Biochemist: The target is the plasmid maintenance system killer protein from Duganella: MSFQAKEIRHKGLQRFWNSAGKDTSGISASKAKVTRAILVHLHTARSLDDLRGGLGVSKNFKQLSGHACRYSIEVNANWRITFDCADPHSGELTNIDLEDLHRRGGAKRH

The starting nanobody, numbered sequentially along its chain, is: QVQLVESGGGLVQAEGSLRLSCLVSGDTIEDNPIGWYRQAPGKQREFVARILGEKYIAYADSVRGRFTISKDNSKKTLYLQMGSLQPEDTAVYYCRLWNFGSYWGQGTQVTVSS

Backbone model:
């Protein structure tokens, strides 16, 4: 599995990835290590099963309710990295986003 | 900066064994996925094995049960124990470290004679 940087819909997350971690202005610096680890796993994994195994149970990797192909991985108590994966065995990942798990303030980020 | 140096390649008879090493400098291997690829003449580079963290390991189907990947974080060294080698395993073997991009070694030649 892999993704192209343009598939990162959250602009702060995209800047973080494109700057090789130097630009944390759109994410918290305290979350940078975990965020990097998750994105590297998305770039490294060979399948969804491989991704799930590599992340471990503490990352709460799950399929989102009401979505056939969308998944989430926990960054911390408040934030998740979400993505689409149409082919669980080899497909490219799309629509990568950083979302507020609690929806405080009512907004989703894109 | 980050360098990966493979060693341990050579000529070995079919059904033989060989252990490859990859020494990493300029980064740690504890927090980064690290693994092996190989490329036979005229073929595309193919995945062999990868270790993530301490215990999560993936293998290509063609090597499962014959090859064992492992690492020593304190020595910054990745290993590939190759057993039951066949002529089809003949290739240049490359070490790969994943971060925001990828880092590759220059490769070590493995030749399996029939």
């Amino acid at each position: 599995m892999s993704f192209q940087a343009k598939e990162i819909r959250h602009k702060g997350l995209q800047r973080f990835w494109n700057s090789a971690g130097k630009d944390t202005s759109g994410i918290s610096a305290s979350k940078a290590k975990v965020t990097r680890a998750i994105l590297v796993h998305l770039h490294t994994a060979r399948s969804l099963d491989d991704l799930r195994g590599g992340l471990g149970v503490s990352k709460n990797f799950k399929q989102l309710s009401g979505h056939a192909c969308r998944y989430s991985i926990e960054v911390n108590a408040n934030w998740r990295i979400t993505f689409d994966c149409a082919d669980p065995h080899s497909g490219e990942l799309t629509n990568i986003d950083l979302e507020d798990l609690h929806r405080r303030g009512g907004a989703k980020r894109h | 900066q980050v360098q990966l140096v493979e060693s341990g390649g050579g000529l070995v008879q079919a059904e033989g064994s060989l252990r490859l090493s990859c020494l990493v400098s300029g980064d740690t291997i504890e927090d980064n996925p690290i693994g092996w690829y190989r490329q036979a003449p005229g073929k595309q580079r193919e995945f062999v094995a990868r270790i993530l963290g301490e215990k999560y390991i993936a293998y290509a189907d063609s090597v499962r049960g014959r090859f064992t990947i492992s690492k020593d974080n304190s020595k910054k060294t990745l290993y590939l124990q190759m057993g039951s080698l066949q002529p089809e395993d003949t290739a240049v073997y490359y070490c790969r470290l994943w971060n925001f991009g990828s880092y590759w070694g220059q490769g070590t030649q493995v030749t399996v004679s029939s």

Structural biologist: All structures and outcomes here are computed rather than measured, so every effect on binding is a prediction.

Biochemist: Explain what D31L, in the binder's CDR1, does to binding.

Structural biologist: It is predicted to impair binding severely. Binder D31 hydrogen-bonds to target R36 through its backbone, and with leucine no reliable pose emerges. Leucine has the same backbone, so that contact doesn't explain the loss. The starting design remains our template, the best so far.

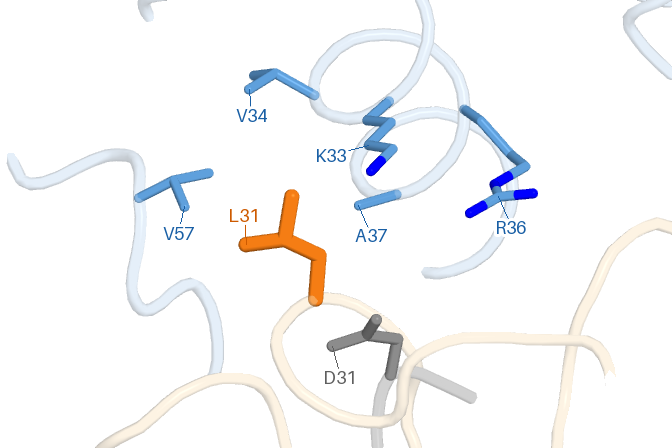
Binder replacement D31L is shown near target K33, V34 and R36, with the old side chain gray, the new one orange and target residues blue. Each close-up shows one of several predicted models, with close polar atoms joined by dashes; some don't hold up in repeat predictions, and the text doesn't count them.

Biochemist: Is the G53S variant, in CDR2, expected to keep, gain or lose binding?

Structural biologist: It is likely to lose a great deal. Binder G53 has no stable target contact, yet serine leaves the binder's placement uncertain. The loop may need a backbone shape that glycine adopts more easily.

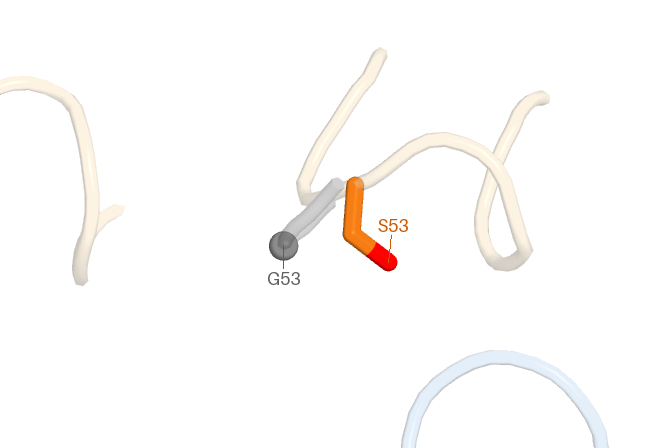
The G53S variant is laid onto the template's pose, with no target residue close enough to draw.

Biochemist: Evaluate L52E in CDR2 with R96I and F100K in CDR3: better binder, worse or equivalent?

Structural biologist: A much worse binder, as modelled. In the template, L52 rests against target H41 and G54, R96 grazes target H43, and F100 nestles among target F16, W17, A20, G21 and R36. The variant has no dependable pose. Putting charges at two hydrophobic contacts could be costly, but no replacement is isolated.

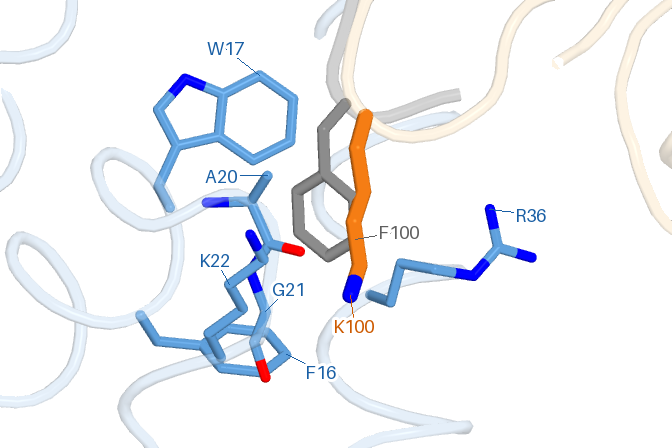
F100K is overlaid on the template's pose beside target F16, W17 and R36.

Biochemist: True or false: Y56F, in CDR2, would boost affinity.

Structural biologist: False; predicted affinity drops sharply. Binder Y56 lies against target D50, G53 and G54 and hydrogen-bonds to that aspartate's backbone and side chain. Phenylalanine keeps the ring but gives no convincing pose, suggesting that the hydroxyl matters in this template.

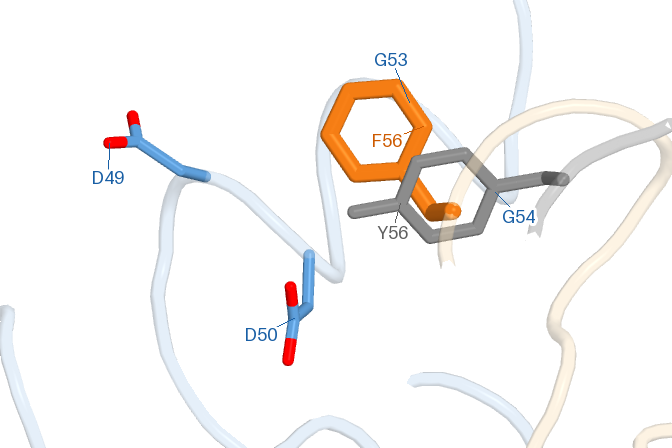
Y56F is shown with target D49, D50, G53 and G54.

Biochemist: Assuming a variant with N32G, W98Y and F100Y were built, would it beat the template?

Structural biologist: Probably not; it is expected to fall far short. N32 in CDR1 hydrogen-bonds to target R36, while in CDR3 W98 covers target T44 and F100 meets the target's F16 and W17 patch. The altered binder can't be placed reliably, and the blame can't be divided.

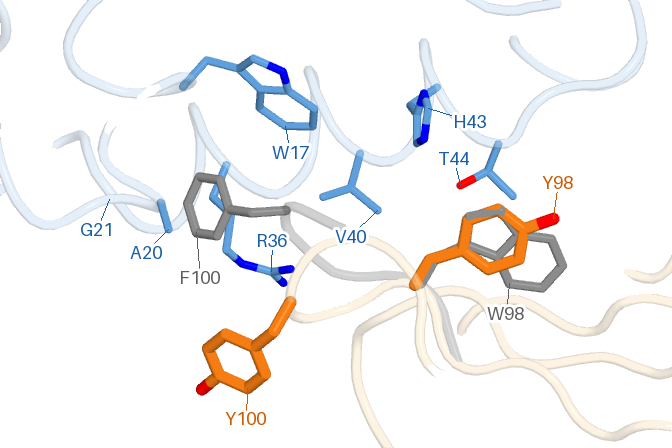
F100Y and W98Y are overlaid on the template's pose near target W17, R36 and T44.

Biochemist: Describe how the W98R variant binds compared with the template.

Structural biologist: It binds far more weakly in the prediction, with no settled pose. A flexible, charged arginine is presumably a poor substitute for the broad ring lying on target T44.

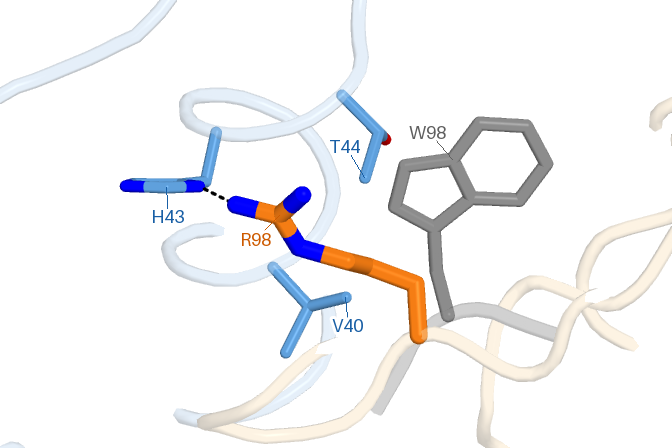
W98R is shown with target V40, H43 and T44.

Biochemist: What does F100V do to binding?

Structural biologist: It greatly impairs predicted binding, and the pose becomes uncertain. Valine is hydrophobic too, but probably too short to fill the space phenylalanine occupies among target F16, W17, A20, G21 and R36.

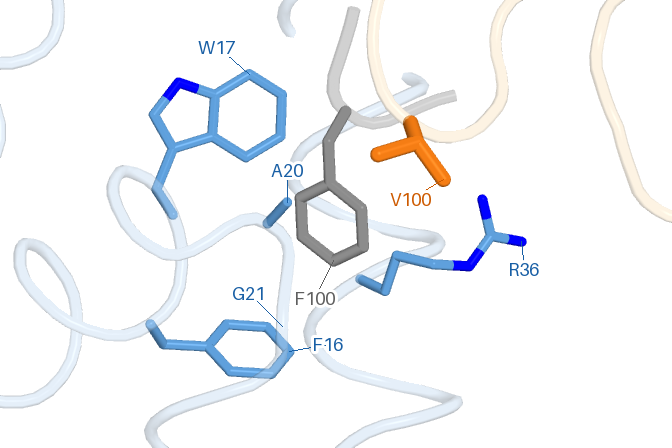
F100V is overlaid on the template's pose among target F16, W17, A20, G21 and R36.

Biochemist: Should D31Y, Y56K and N99I together keep, gain or lose binding?

Structural biologist: They are expected to lose heavily. The template hydrogen-bonds to target R36 through the D31 backbone and CDR3's N99, and to target D50 through Y56. Isoleucine can't make side-chain hydrogen bonds, but with three changes and no trustworthy pose, the cause stays open.

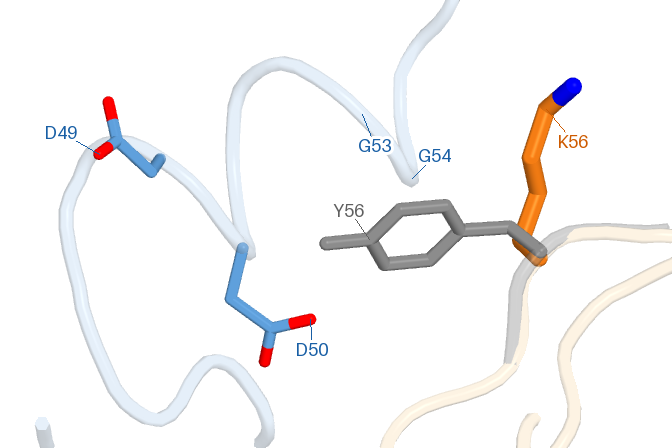
Y56K is overlaid on the template's pose near target D50, G53 and G54.

Biochemist: Is R50W, in CDR2, better, worse or equivalent?

Structural biologist: Far worse, by prediction. Binder R50 leans on target T44 and forms a salt bridge with target D50, whereas tryptophan yields no clear pose. Its rigid bulk may fit poorly there.

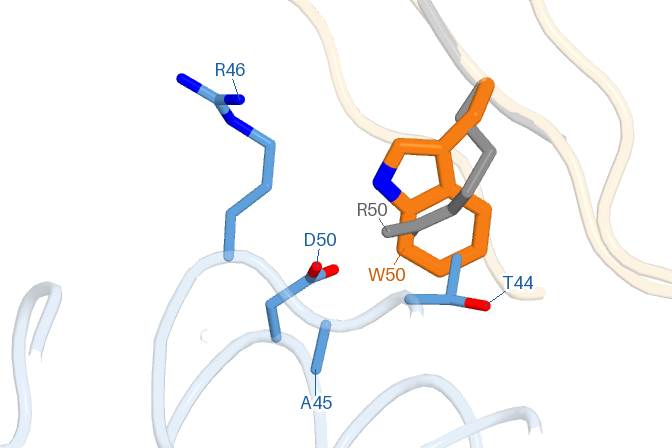
R50W is overlaid on the template's pose near target T44, R46 and D50.

Biochemist: True or false: Y56K alone would raise affinity.

Structural biologist: False; computed affinity goes down. Lysine might in principle pair with target D50, but no reliable pose supports that, and it lacks the ring that covers target G53 and G54. The starting design is still the template.

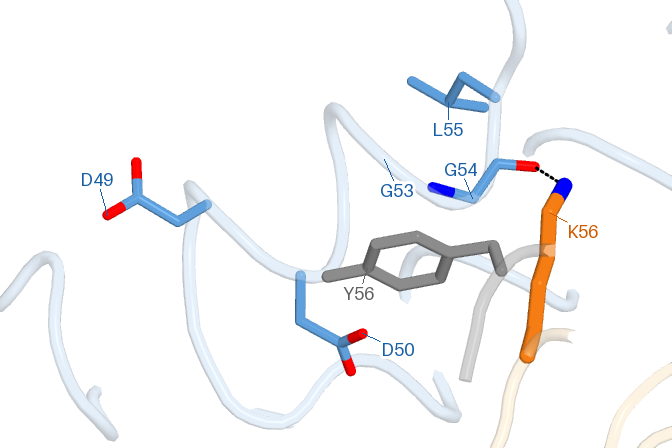
Y56K is shown with target D49, D50, G53 and G54.

Biochemist: If the R50D variant were built, would it beat the template?

Structural biologist: Most likely yes, according to the prediction. The salt bridge to target D50 goes, and the new aspartate only brushes target R46. Binder L52 moves from target H41 and G54 to A45 and D50, while binder P33 picks up target H41. The gain may come from this repacking, or from removing a positive charge near target R46. This variant becomes the template.

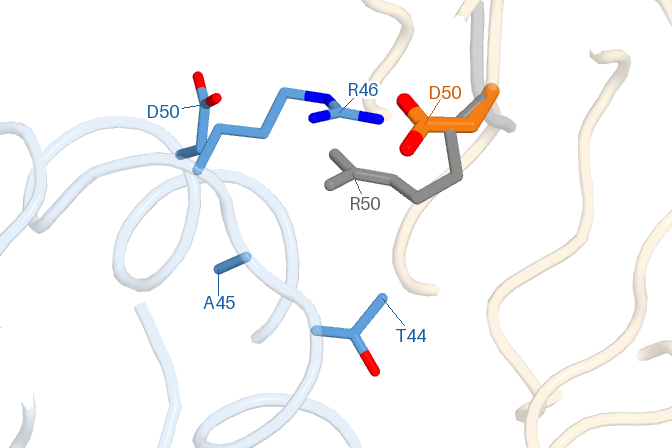
R50D is shown with target T44, A45, R46 and D50.

Biochemist: How does a variant with T28D, D50R and A58N compare with that template?

Structural biologist: It is predicted to bind more tightly. In CDR1, D28 forms a salt bridge with target K33, and in CDR2, N58 touches target R46 and hydrogen-bonds to target D50; neither predecessor has a steady contact. The restored R50 bridges to target D50 and hydrogen-bonds to target T44, though it sits near the like-charged target R46. Binder D27 also gains a salt bridge with target R36, and L52 trades target A45 for H41. Binder D31 loses a salt bridge to target K33, and framework F47 leaves target R46. No replacement earns the credit alone, and all three carry forward.

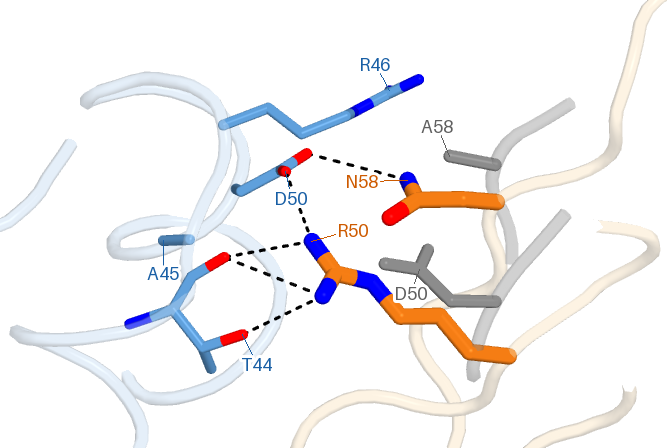
Binder D50R and A58N are shown with target T44, R46 and D50.

Biochemist: Explain what Y56L, N58H and F100Y do together.

Structural biologist: They badly impair modelled binding, leaving no credible pose. Binder Y56 and N58 both hydrogen-bond to target D50 in the template, and F100Y adds a hydroxyl at the largely nonpolar patch around target F16. Any of these changes could be responsible.

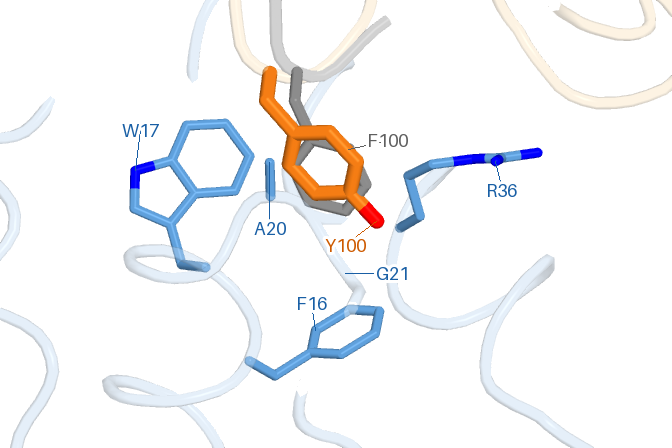
F100Y is shown among target F16, W17, A20, G21 and R36.

Biochemist: On this template, is G53S likely to keep, gain or lose binding?

Structural biologist: A large loss is predicted again. Binder G53 now makes a backbone hydrogen bond to target H41, and serine leaves the pose unresolved. The same result on two templates suggests that this loop needs glycine's flexibility or small size.

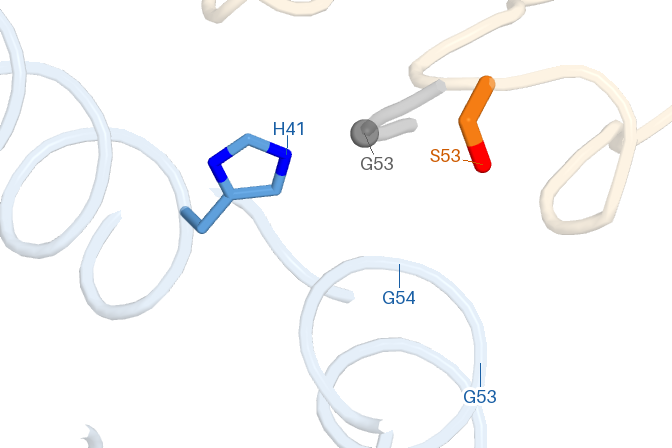
Binder G53S is overlaid on the template's pose near target H41, G53 and G54.

Biochemist: Evaluate N58D: better, worse or equivalent?

Structural biologist: A worse binder, as computed. Aspartate gains a salt bridge with target R46, but puts a negative charge beside target D50, where asparagine makes a hydrogen bond. That exchange seems to cost more than the bridge returns, so N58 stays.

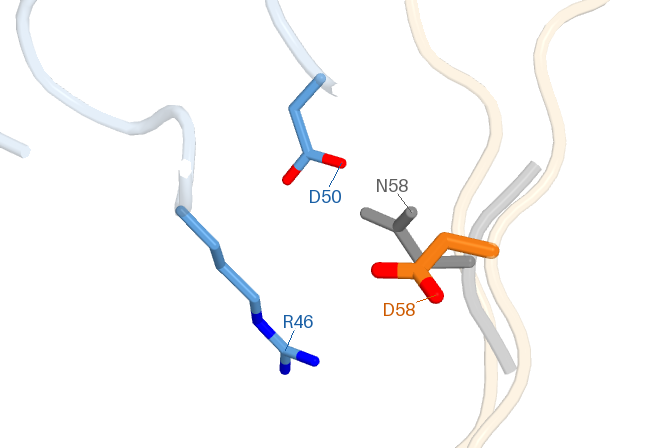
N58D is shown with target R46 and D50.

Biochemist: True or false: D31L would boost the current template's affinity.

Structural biologist: True, predicted affinity goes up. Here binder D31 only skims target K33, A37 and H41, whereas leucine settles against target K33 and V34. Binder N32 gains contact with target A37, and F47 returns to target R46. The same replacement fares very badly in the starting design; perhaps having binder D27 and D28 paired with the target's positive charges now frees position 31 for nonpolar packing. L31 joins the template.

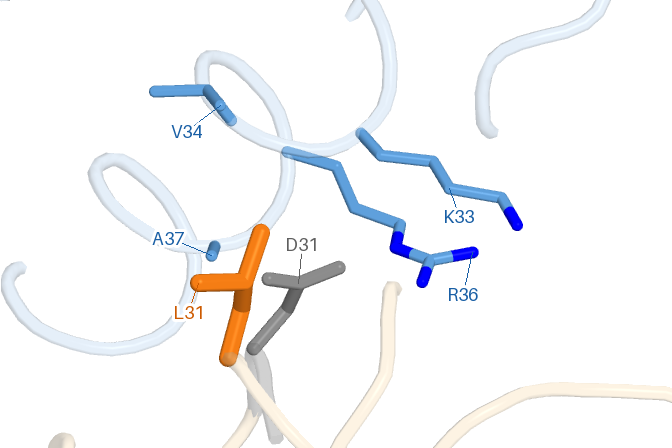
D31L is shown with target K33, V34, R36 and A37.

Biochemist: Assuming L52Y were built, would it beat the template?

Structural biologist: Probably not; it falls far short in the prediction. Tyrosine touches target H41 and D50 just as leucine does, and binder Y56 gains a hydrogen bond to target D50. But binder R50 loses its hydrogen bonds to target T44 and its salt bridge with target D50, so the larger ring may be crowding it out.

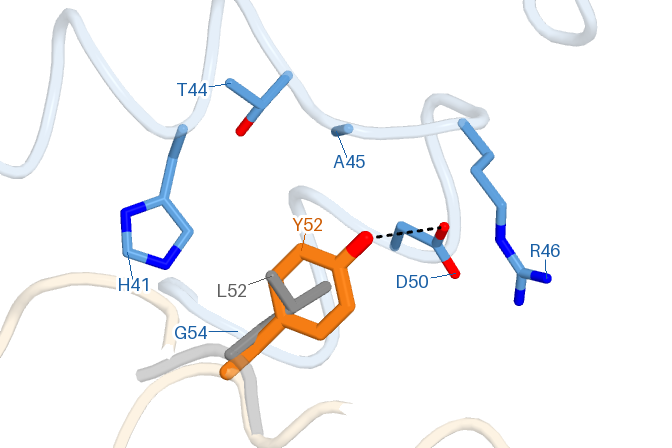
L52Y is shown with target H41, T44 and D50.

Biochemist: Describe how a variant with L31F, L52V and N58P binds relative to the template.

Structural biologist: It is expected to bind much more weakly. Binder F31 keeps target K33 but misses V34, V52 keeps target H41 but swaps D50 for G54, and P58 gives up the hydrogen bond to target D50. Binder N32 and P33 also lose target A37 and H41, respectively. Binder Y56 gains a hydrogen bond to target D50 and R50 escapes the charge of target R46, apparently without making up the difference. The individual effects can't be separated.

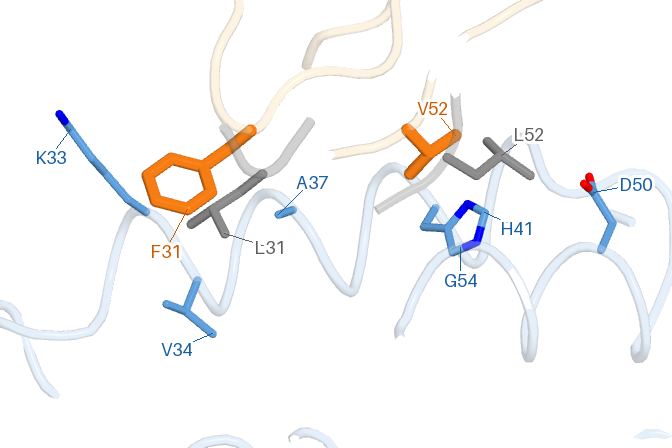
L31F and L52V are shown with target K33, V34, H41, D50 and G54.

Biochemist: Explain what Y56G does to binding.

Structural biologist: It impairs predicted binding. Tyrosine covers target D50, G53 and G54, while glycine scarcely reaches target G53. New hydrogen bonds link the binder's L31 and L52 backbones to target H41, and binder E54 to target S58. However, binder P33 leaves target V40 and R50 loses its hydrogen bonds to target T44. The ring may help seat its neighbours, and the template keeps it.

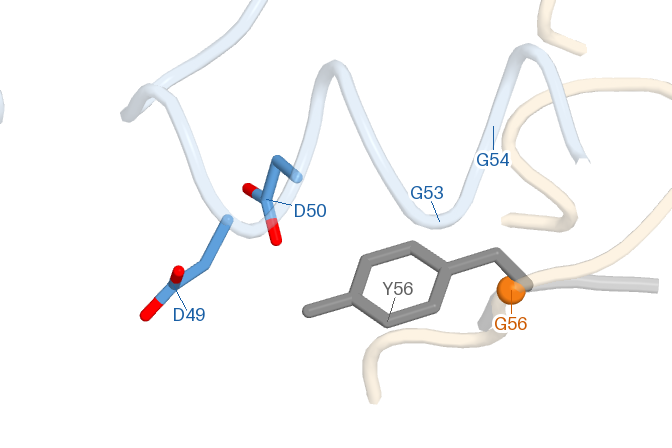
Y56G is shown with target D49, D50, G53 and G54.

Biochemist: Which design is best overall?

Structural biologist: The one carrying T28D, D31L and A58N, with arginine restored at position 50, is predicted to bind far better than the start and has a confidently modelled interface: QVQLVESGGGLVQAEGSLRLSCLVSGDDIELNPIGWYRQAPGKQREFVARILGEKYINYADSVRGRFTISKDNSKKTLYLQMGSLQPEDTAVYYCRLWNFGSYWGQGTQVTVSS

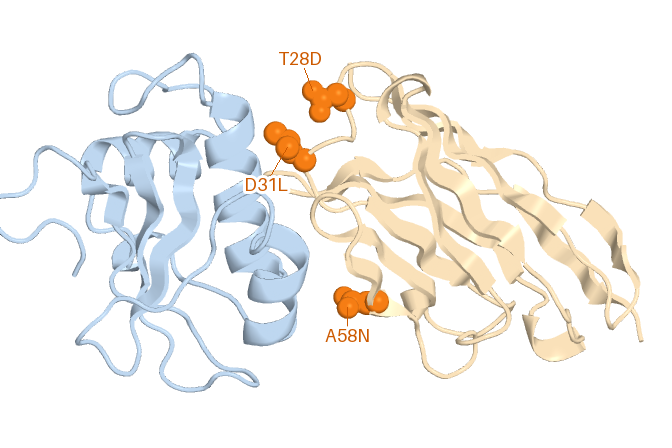
The final complex shows the target in pale blue and the binder in pale orange, with side chains that differ from the start as orange spheres.

Biochemist: What does this target want from a binder?

Structural biologist: The predictions favor acidic residues at binder positions 27 and 28, facing target R36 and K33. With those in place, they favor leucine at 31 against target K33 and V34, while binder N32 and P33 follow the helix along target A37, V40 and H41. In CDR3 they prefer large aromatics: W98 on target T44, and F100 in the patch around target F16 and W17.

Around target D50, they favor a modestly sized leucine at binder 52, tyrosine at 56 and a neutral hydrogen-bond donor, asparagine, at 58. Binder R50 links target T44 and D50 in the best design, although aspartate is preferred there in the starting background, so that salt bridge is not indispensable.

They argue against replacing binder G53 with serine, putting bulky rings at 50 or 52, placing a negative charge at 58, or giving up the aromatic rings at 56, 98 and 100.